Mutating a minibinder against a MarR-type helix-turn-helix protein

The target is an HTH MarR-type domain-containing protein from Alcaligenaceae. The site is one face of a helix, where small hydrophobic side chains lie beside arginines, together with the neighbouring strands and loops.

Target sequence: MSSKRRPFFYIHQLEQLVRLQLESTLNPLGITAGQYMILSLISRHEPISSAELSRLVKITAQSMGEFIKYLERKDWILRREDPGNKRVLLIETTVAGRVLLRQCEQEVDNLEKEFFKSVSAQEMTLLEGILKKLSAGQH

Starting binder, 79 residues: SVDPEGLTKEEVEKLAEEIEELIEEVKEFAEETKNEDKKKIAKALVEVVIDAKIALLQGKSRRAKRGYEEAKVVLKRLQ

At the start, binder helix 2 lays Ala44, Leu45 and Val48 against target Val99, with Val48 also reaching Val95 and Arg98. Binder Glu47 and Asp51 meet target Arg102. On binder helix 3, Glu70 and Val74 cover target Val95, while Arg63 and Arg66 pair with target Glu46 and Glu92, respectively. All structures and effects here come from computation, not from experiment. Each mutant is made from, and compared with, the best design so far, called the parent sequence.

1. What K40M and E70D produce is much weaker predicted binding. In the parent sequence, Lys40 on helix 2 only grazes target Gln103 and Glu107, whereas Glu70 rests on target Val95 and hydrogen-bonds to its backbone. The mutant cannot be placed reliably on the target. The shorter aspartate may fall short of that backbone, although this pair does not separate the two mutations.

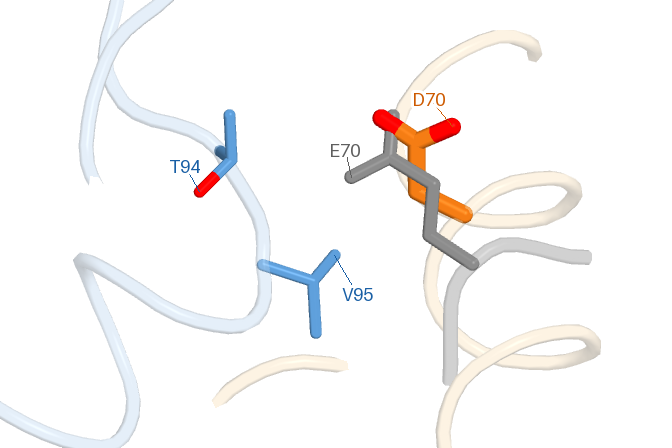
E70D beside target Thr94 and Val95, with the old side chain in gray, the new one in orange and target residues in blue. Here and below, any dashes link polar atoms that lie close in one sampled model; the text counts only contacts that most of the models share.

2. The binder is modified through V48A and V74N, and its predicted affinity falls sharply. Binder Val48 sits among target Val95, Arg98 and Val99, and binder Val74 covers target Val95 and Ala96. No dependable pose emerges for the mutant. Alanine removes nonpolar bulk and asparagine brings an amide to a nonpolar surface, so either could loosen the packing.

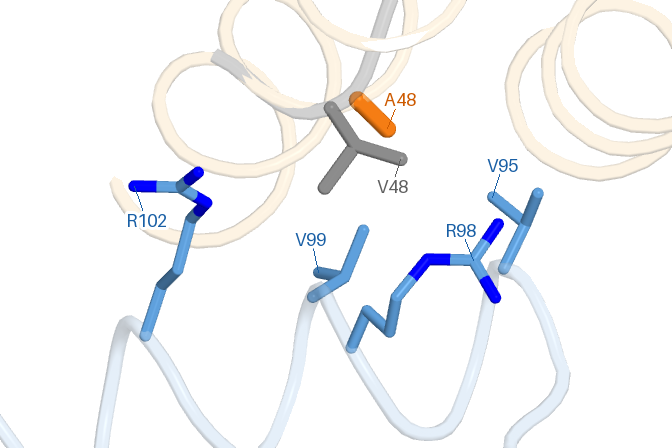
V48A, overlaid on the parent pose, with target Val95, Arg98, Val99 and Arg102.

3. What E70D does on its own is reduce predicted binding. The charge is kept, yet the binding mode becomes uncertain. This suggests that length matters: glutamate's extra methylene probably lets it both lie against target Val95 and reach that residue's backbone.

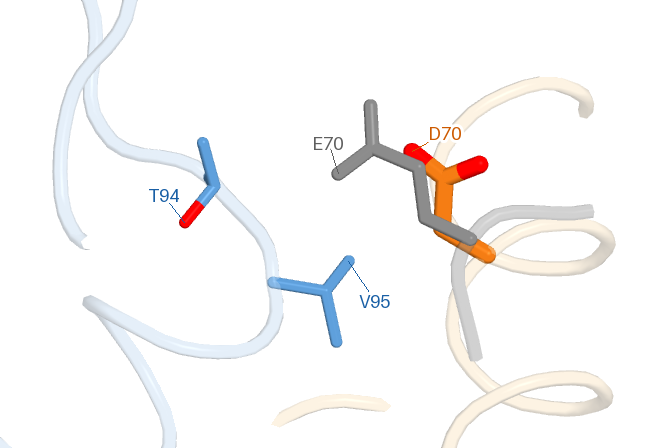
E70D next to target Thr94 and Val95.

4. Mutant: E47F; predicted classification: affinity-reducing. Glu47 on helix 2 lies along target Arg102. An aromatic ring can in principle stack on arginine, but there is no trustworthy pose to show that here. A flexible acid seems better suited to this spot beside a positive charge.

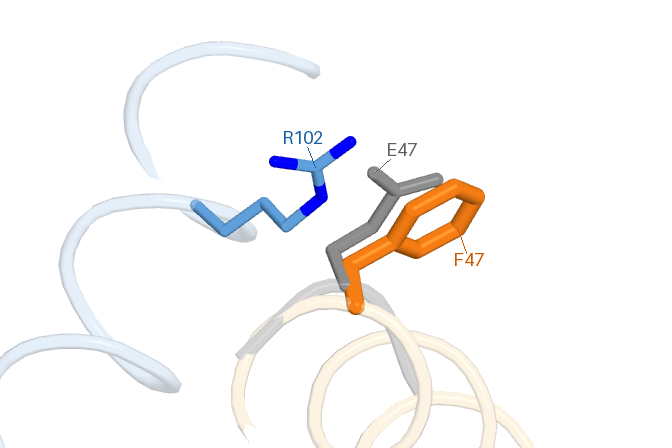
E47F with target Arg102.

5. There is reason to expect that L45E with D51Q makes binding much weaker. In the parent sequence, Leu45 contacts target Val99 and Asp51 forms a salt bridge with target Arg102. The mutant's placement is unresolved. Putting a carboxylate against valine and neutralizing the arginine's partner are both plausible costs, and their shares are unknown.

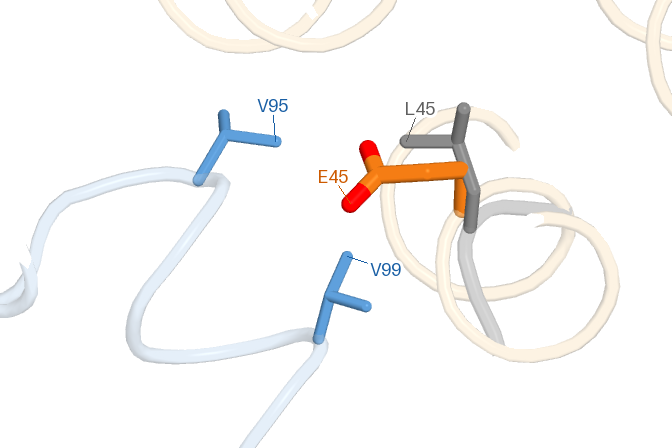
L45E, superimposed on the parent pose, near target Val95 and Val99.

6. What L45R and E70M produce, where the target is concerned, is far weaker computed binding. With no reliable model of the new complex, the explanation rests on the old contacts. Arginine brings a charge to where leucine met target Val99, and methionine lacks the carboxylate that bonded to the backbone of target Val95. The starting design remains the parent sequence.

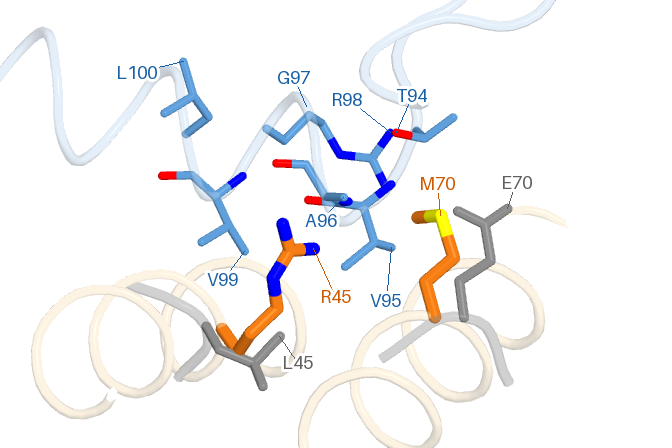
E70M and L45R, overlaid on the parent pose, along target Thr94 to Leu100.

7. It is through S1N and A44F that the binder is modified, and its predicted affinity rises. Position 1, in a loop, makes no lasting target contact as either residue. On helix 2, Ala44 touched target Val99, whereas Phe44 lies against target Arg102, Gln103 and Gln106, whose long side chains offer a ring considerable surface. Binder Glu47 also gains a salt bridge to Arg102, and binder Glu70 now meets target Thr94. The contacts point to A44F, though it is not tested alone. Both mutations are carried forward.

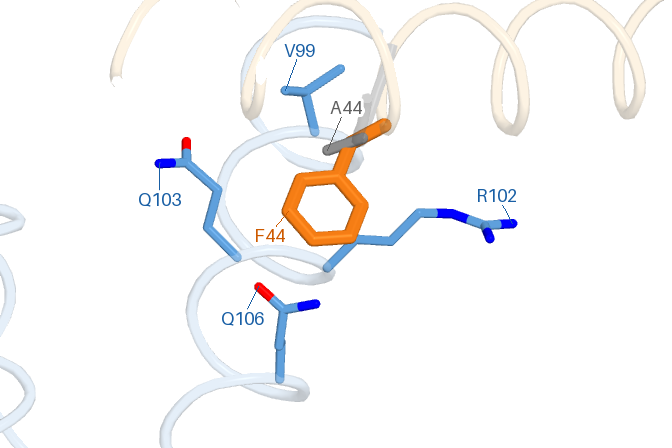
A44F among target Val99, Arg102, Gln103 and Gln106.

8. What G67A does, basically, is boost predicted binding by a large margin. Gly67 on helix 3 skims target Val95, and alanine makes similarly light contact with Val95 and Arg98. Next door, binder Arg66 now settles against target Leu78. These changes are modest for so large an effect. Alanine favors helix formation more than glycine does, so it may also steady this part of the binder. G67A joins the parent sequence.

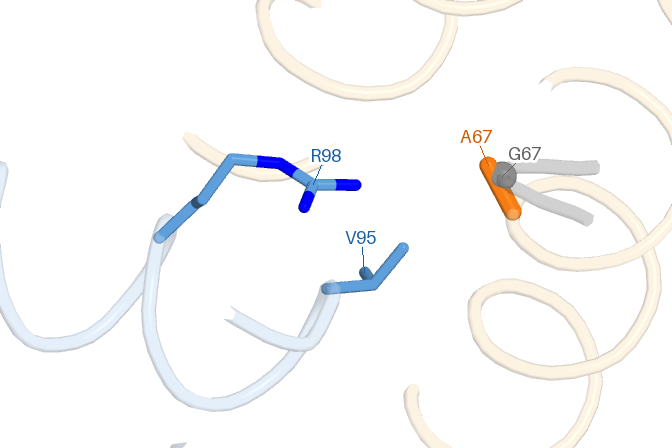
G67A facing target Val95 and Arg98.

9. Mutant: K43E; predicted classification: strongly affinity-reducing. Neither lysine nor glutamate at this helix 2 position keeps a contact with the target, so the contacts do not explain the loss. One untested possibility is repulsion from the binder's own Glu47, a helical turn away.

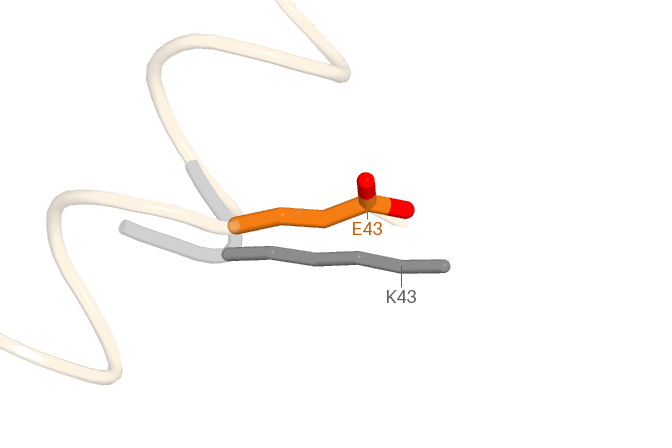
K43E, with no target residue near enough to draw.

10. There is reason to expect that E47M makes binding weaker. Methionine still lies against target Arg102, but the salt bridge made by glutamate is gone. Because the packing survives, the negative charge appears to be what the mutant lacks, a reading that also fits E47F.

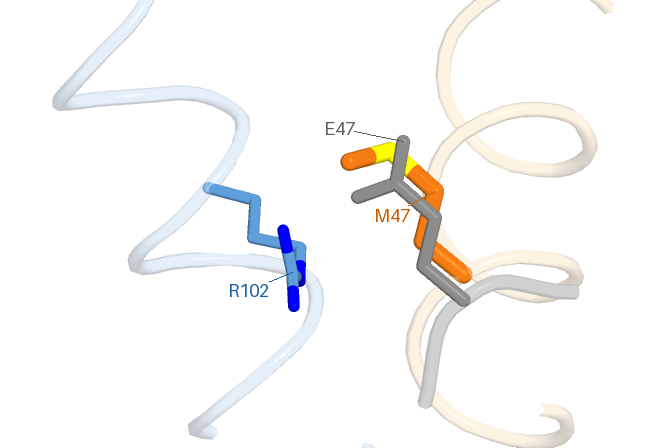
E47M alongside target Arg102.

11. What D3L produces is essentially unaltered predicted binding. This binder loop position has no persistent target contact before or after, which is consistent with its tolerating a switch from acidic to hydrophobic. The parent sequence keeps Asp3.

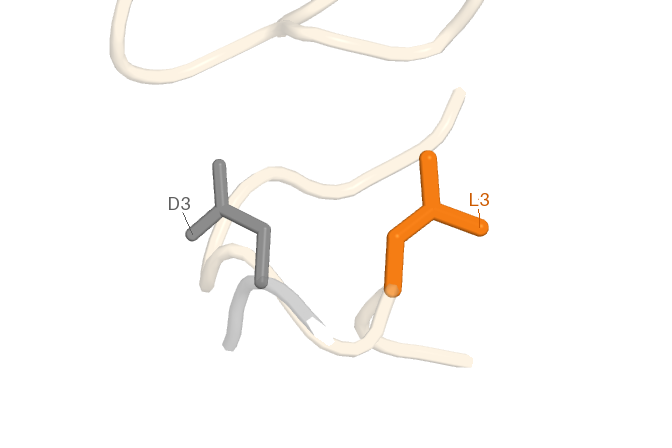
D3L, with the parent binder overlaid on the mutant's pose and no target residue in range.

12. The binder is modified through K40S and V74D, and its modelled affinity falls steeply. In the parent sequence, Lys40 just brushes target Gln106 and Val74 rests on target Ala96. The mutant has no well-defined pose. As with V74N, a polar group facing this nonpolar patch is a likely cost, but both of those mutants also carry another mutation.

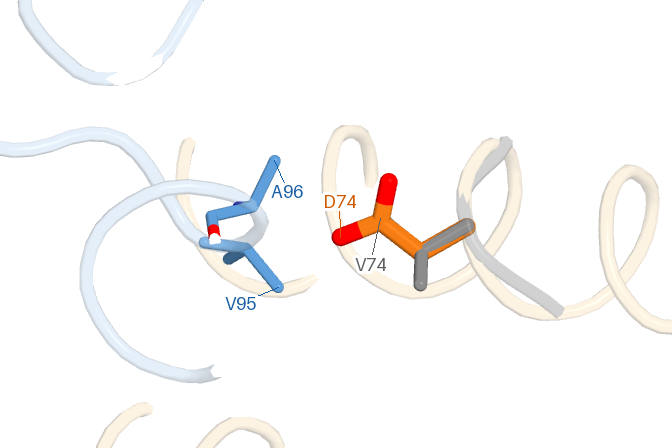
V74D, placed on the parent pose, by target Val95 and Ala96.

13. What E47Q and A71E do together is greatly reduce predicted binding. Glutamine cannot supply the charge that Glu47 pairs with target Arg102. Ala71 on helix 3 lies at the edge of target Val95, where a larger, charged glutamate may fit poorly. The complex is too uncertain to show new contacts, and either mutation could be responsible.

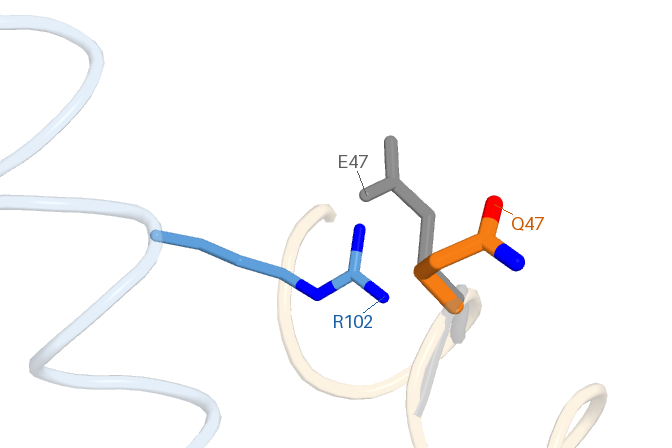
E47Q, overlaid on the parent pose, with target Arg102.

14. Mutant: E47Y with R66K; predicted classification: strongly affinity-reducing. Tyrosine again removes the acid facing target Arg102. Binder Arg66, although near target Arg80, leans on target Leu78 and forms a salt bridge with Glu92. Lysine keeps the charge but lacks the reach and flat guanidinium group that may support this arrangement. No reliable pose is available to check either idea.

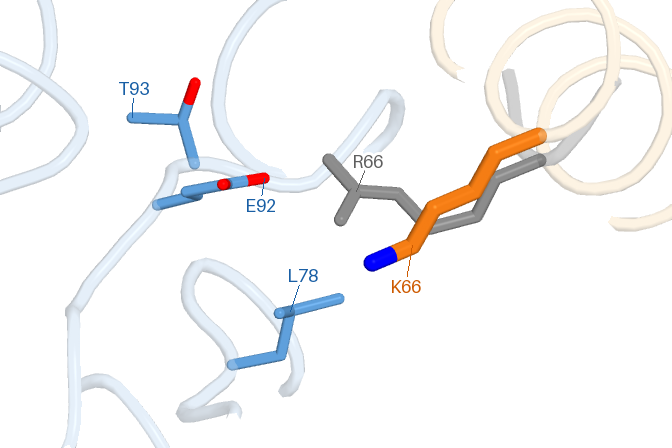
R66K near target Leu78, Glu92 and Thr93.

15. There is reason to expect that L45M with R63A makes binding weaker. Methionine preserves leucine's contact with target Val99. Binder Arg63 forms salt bridges with target Glu46 and Glu92 in the parent sequence, and alanine keeps no hold on the target. Binder Arg66 also loses its contact with target Leu78. The lost charge pairing is the likelier cause, apparently outweighing any relief from removing a positive charge near target Arg98, but R63A is not isolated.

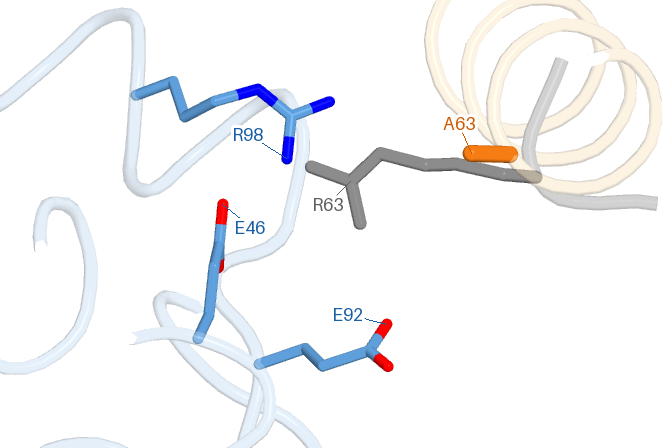
R63A with target Glu46, Glu92 and Arg98.

16. What E69K and V74Y produce is tighter predicted binding. Position 69 on helix 3 has no stable target contact either way. Val74 in the parent sequence meets target Ala96, whereas tyrosine spreads over Val95, Ala96 and Val99, and binder Ala71 now packs against Val95. Fuller coverage of this hydrophobic patch probably explains the gain, although an indirect contribution from E69K remains possible. Both mutations are carried forward.

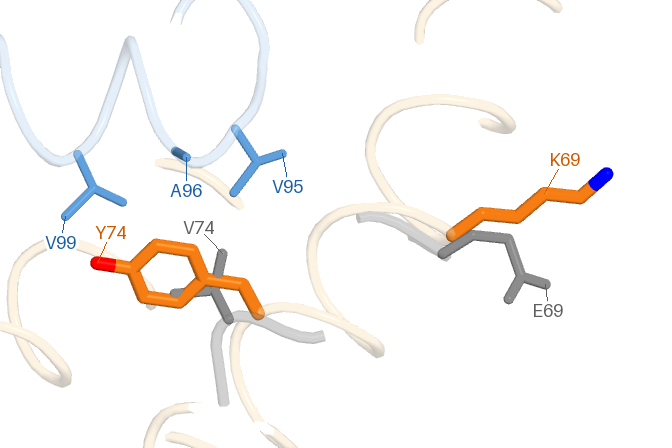
V74Y and E69K, with target Val95, Ala96 and Val99.

17. It is through R62Q and R66Y that the binder is modified, and its computed affinity falls. Arg62 on helix 3 sits near target Arg80, and binder Arg66 near target Arg80 and Arg98. The mutations remove these like-charge approaches, but neither new residue engages the target, so Arg66's packing against Leu78 and salt bridge to Glu92 disappear too. Those interactions seem to be worth more than the repulsion relieved.

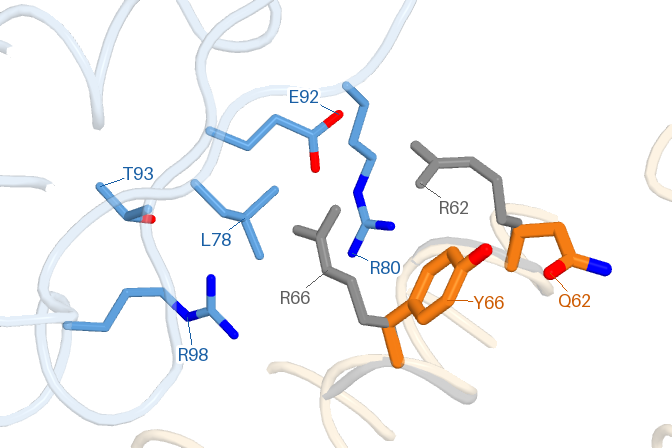
R66Y and R62Q beside target Leu78, Arg80, Glu92, Thr93 and Arg98.

The best design overall is mutant 16, which carries S1N, A44F, G67A, E69K and V74Y. Its interface is modelled with confidence, and it is predicted to bind far better than the starting design.

Final sequence: NVDPEGLTKEEVEKLAEEIEELIEEVKEFAEETKNEDKKKIAKFLVEVVIDAKIALLQGKSRRAKRAYKEAKVYLKRLQ

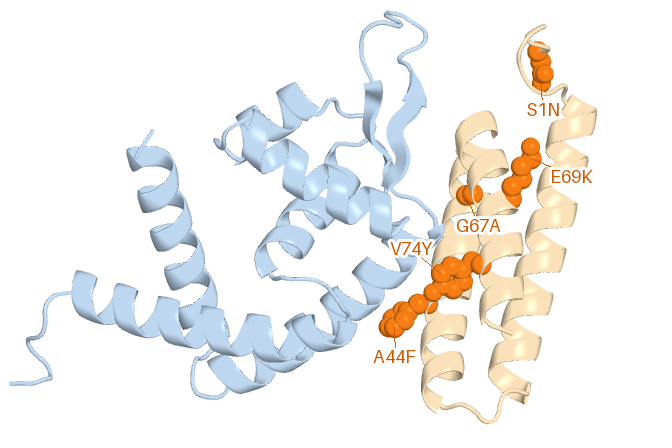
The whole final complex, with the target in pale blue, the binder in pale orange and side chains that differ from the start as orange spheres.

The predictions favor a binder that covers target Val95, Ala96 and Val99 with nonpolar surface, supplied here by Leu45, Val48, Ala71 and the ring of Tyr74. They also favor an aromatic residue at binder position 44, against target Arg102, Gln103 and Gln106, although both aromatics arrive with a companion mutation. Alanine in place of glycine at binder position 67 is the clearest single gain.

Around this core, the predictions favor matched polar groups: binder acids at 47 and 51 for target Arg102, arginines at 63 and 66 for target Glu46 and Glu92, and a glutamate at 70 long enough to reach the backbone of target Val95. Single mutants argue against removing the charge at binder position 47, shortening Glu70, or reversing the charge of Lys43, even though that lysine has no lasting target contact. Paired mutations suggest also avoiding charged or small polar residues at 45, 71 and 74, a smaller side chain at 48, and replacement of Arg63 or Arg66 merely because target arginines lie nearby.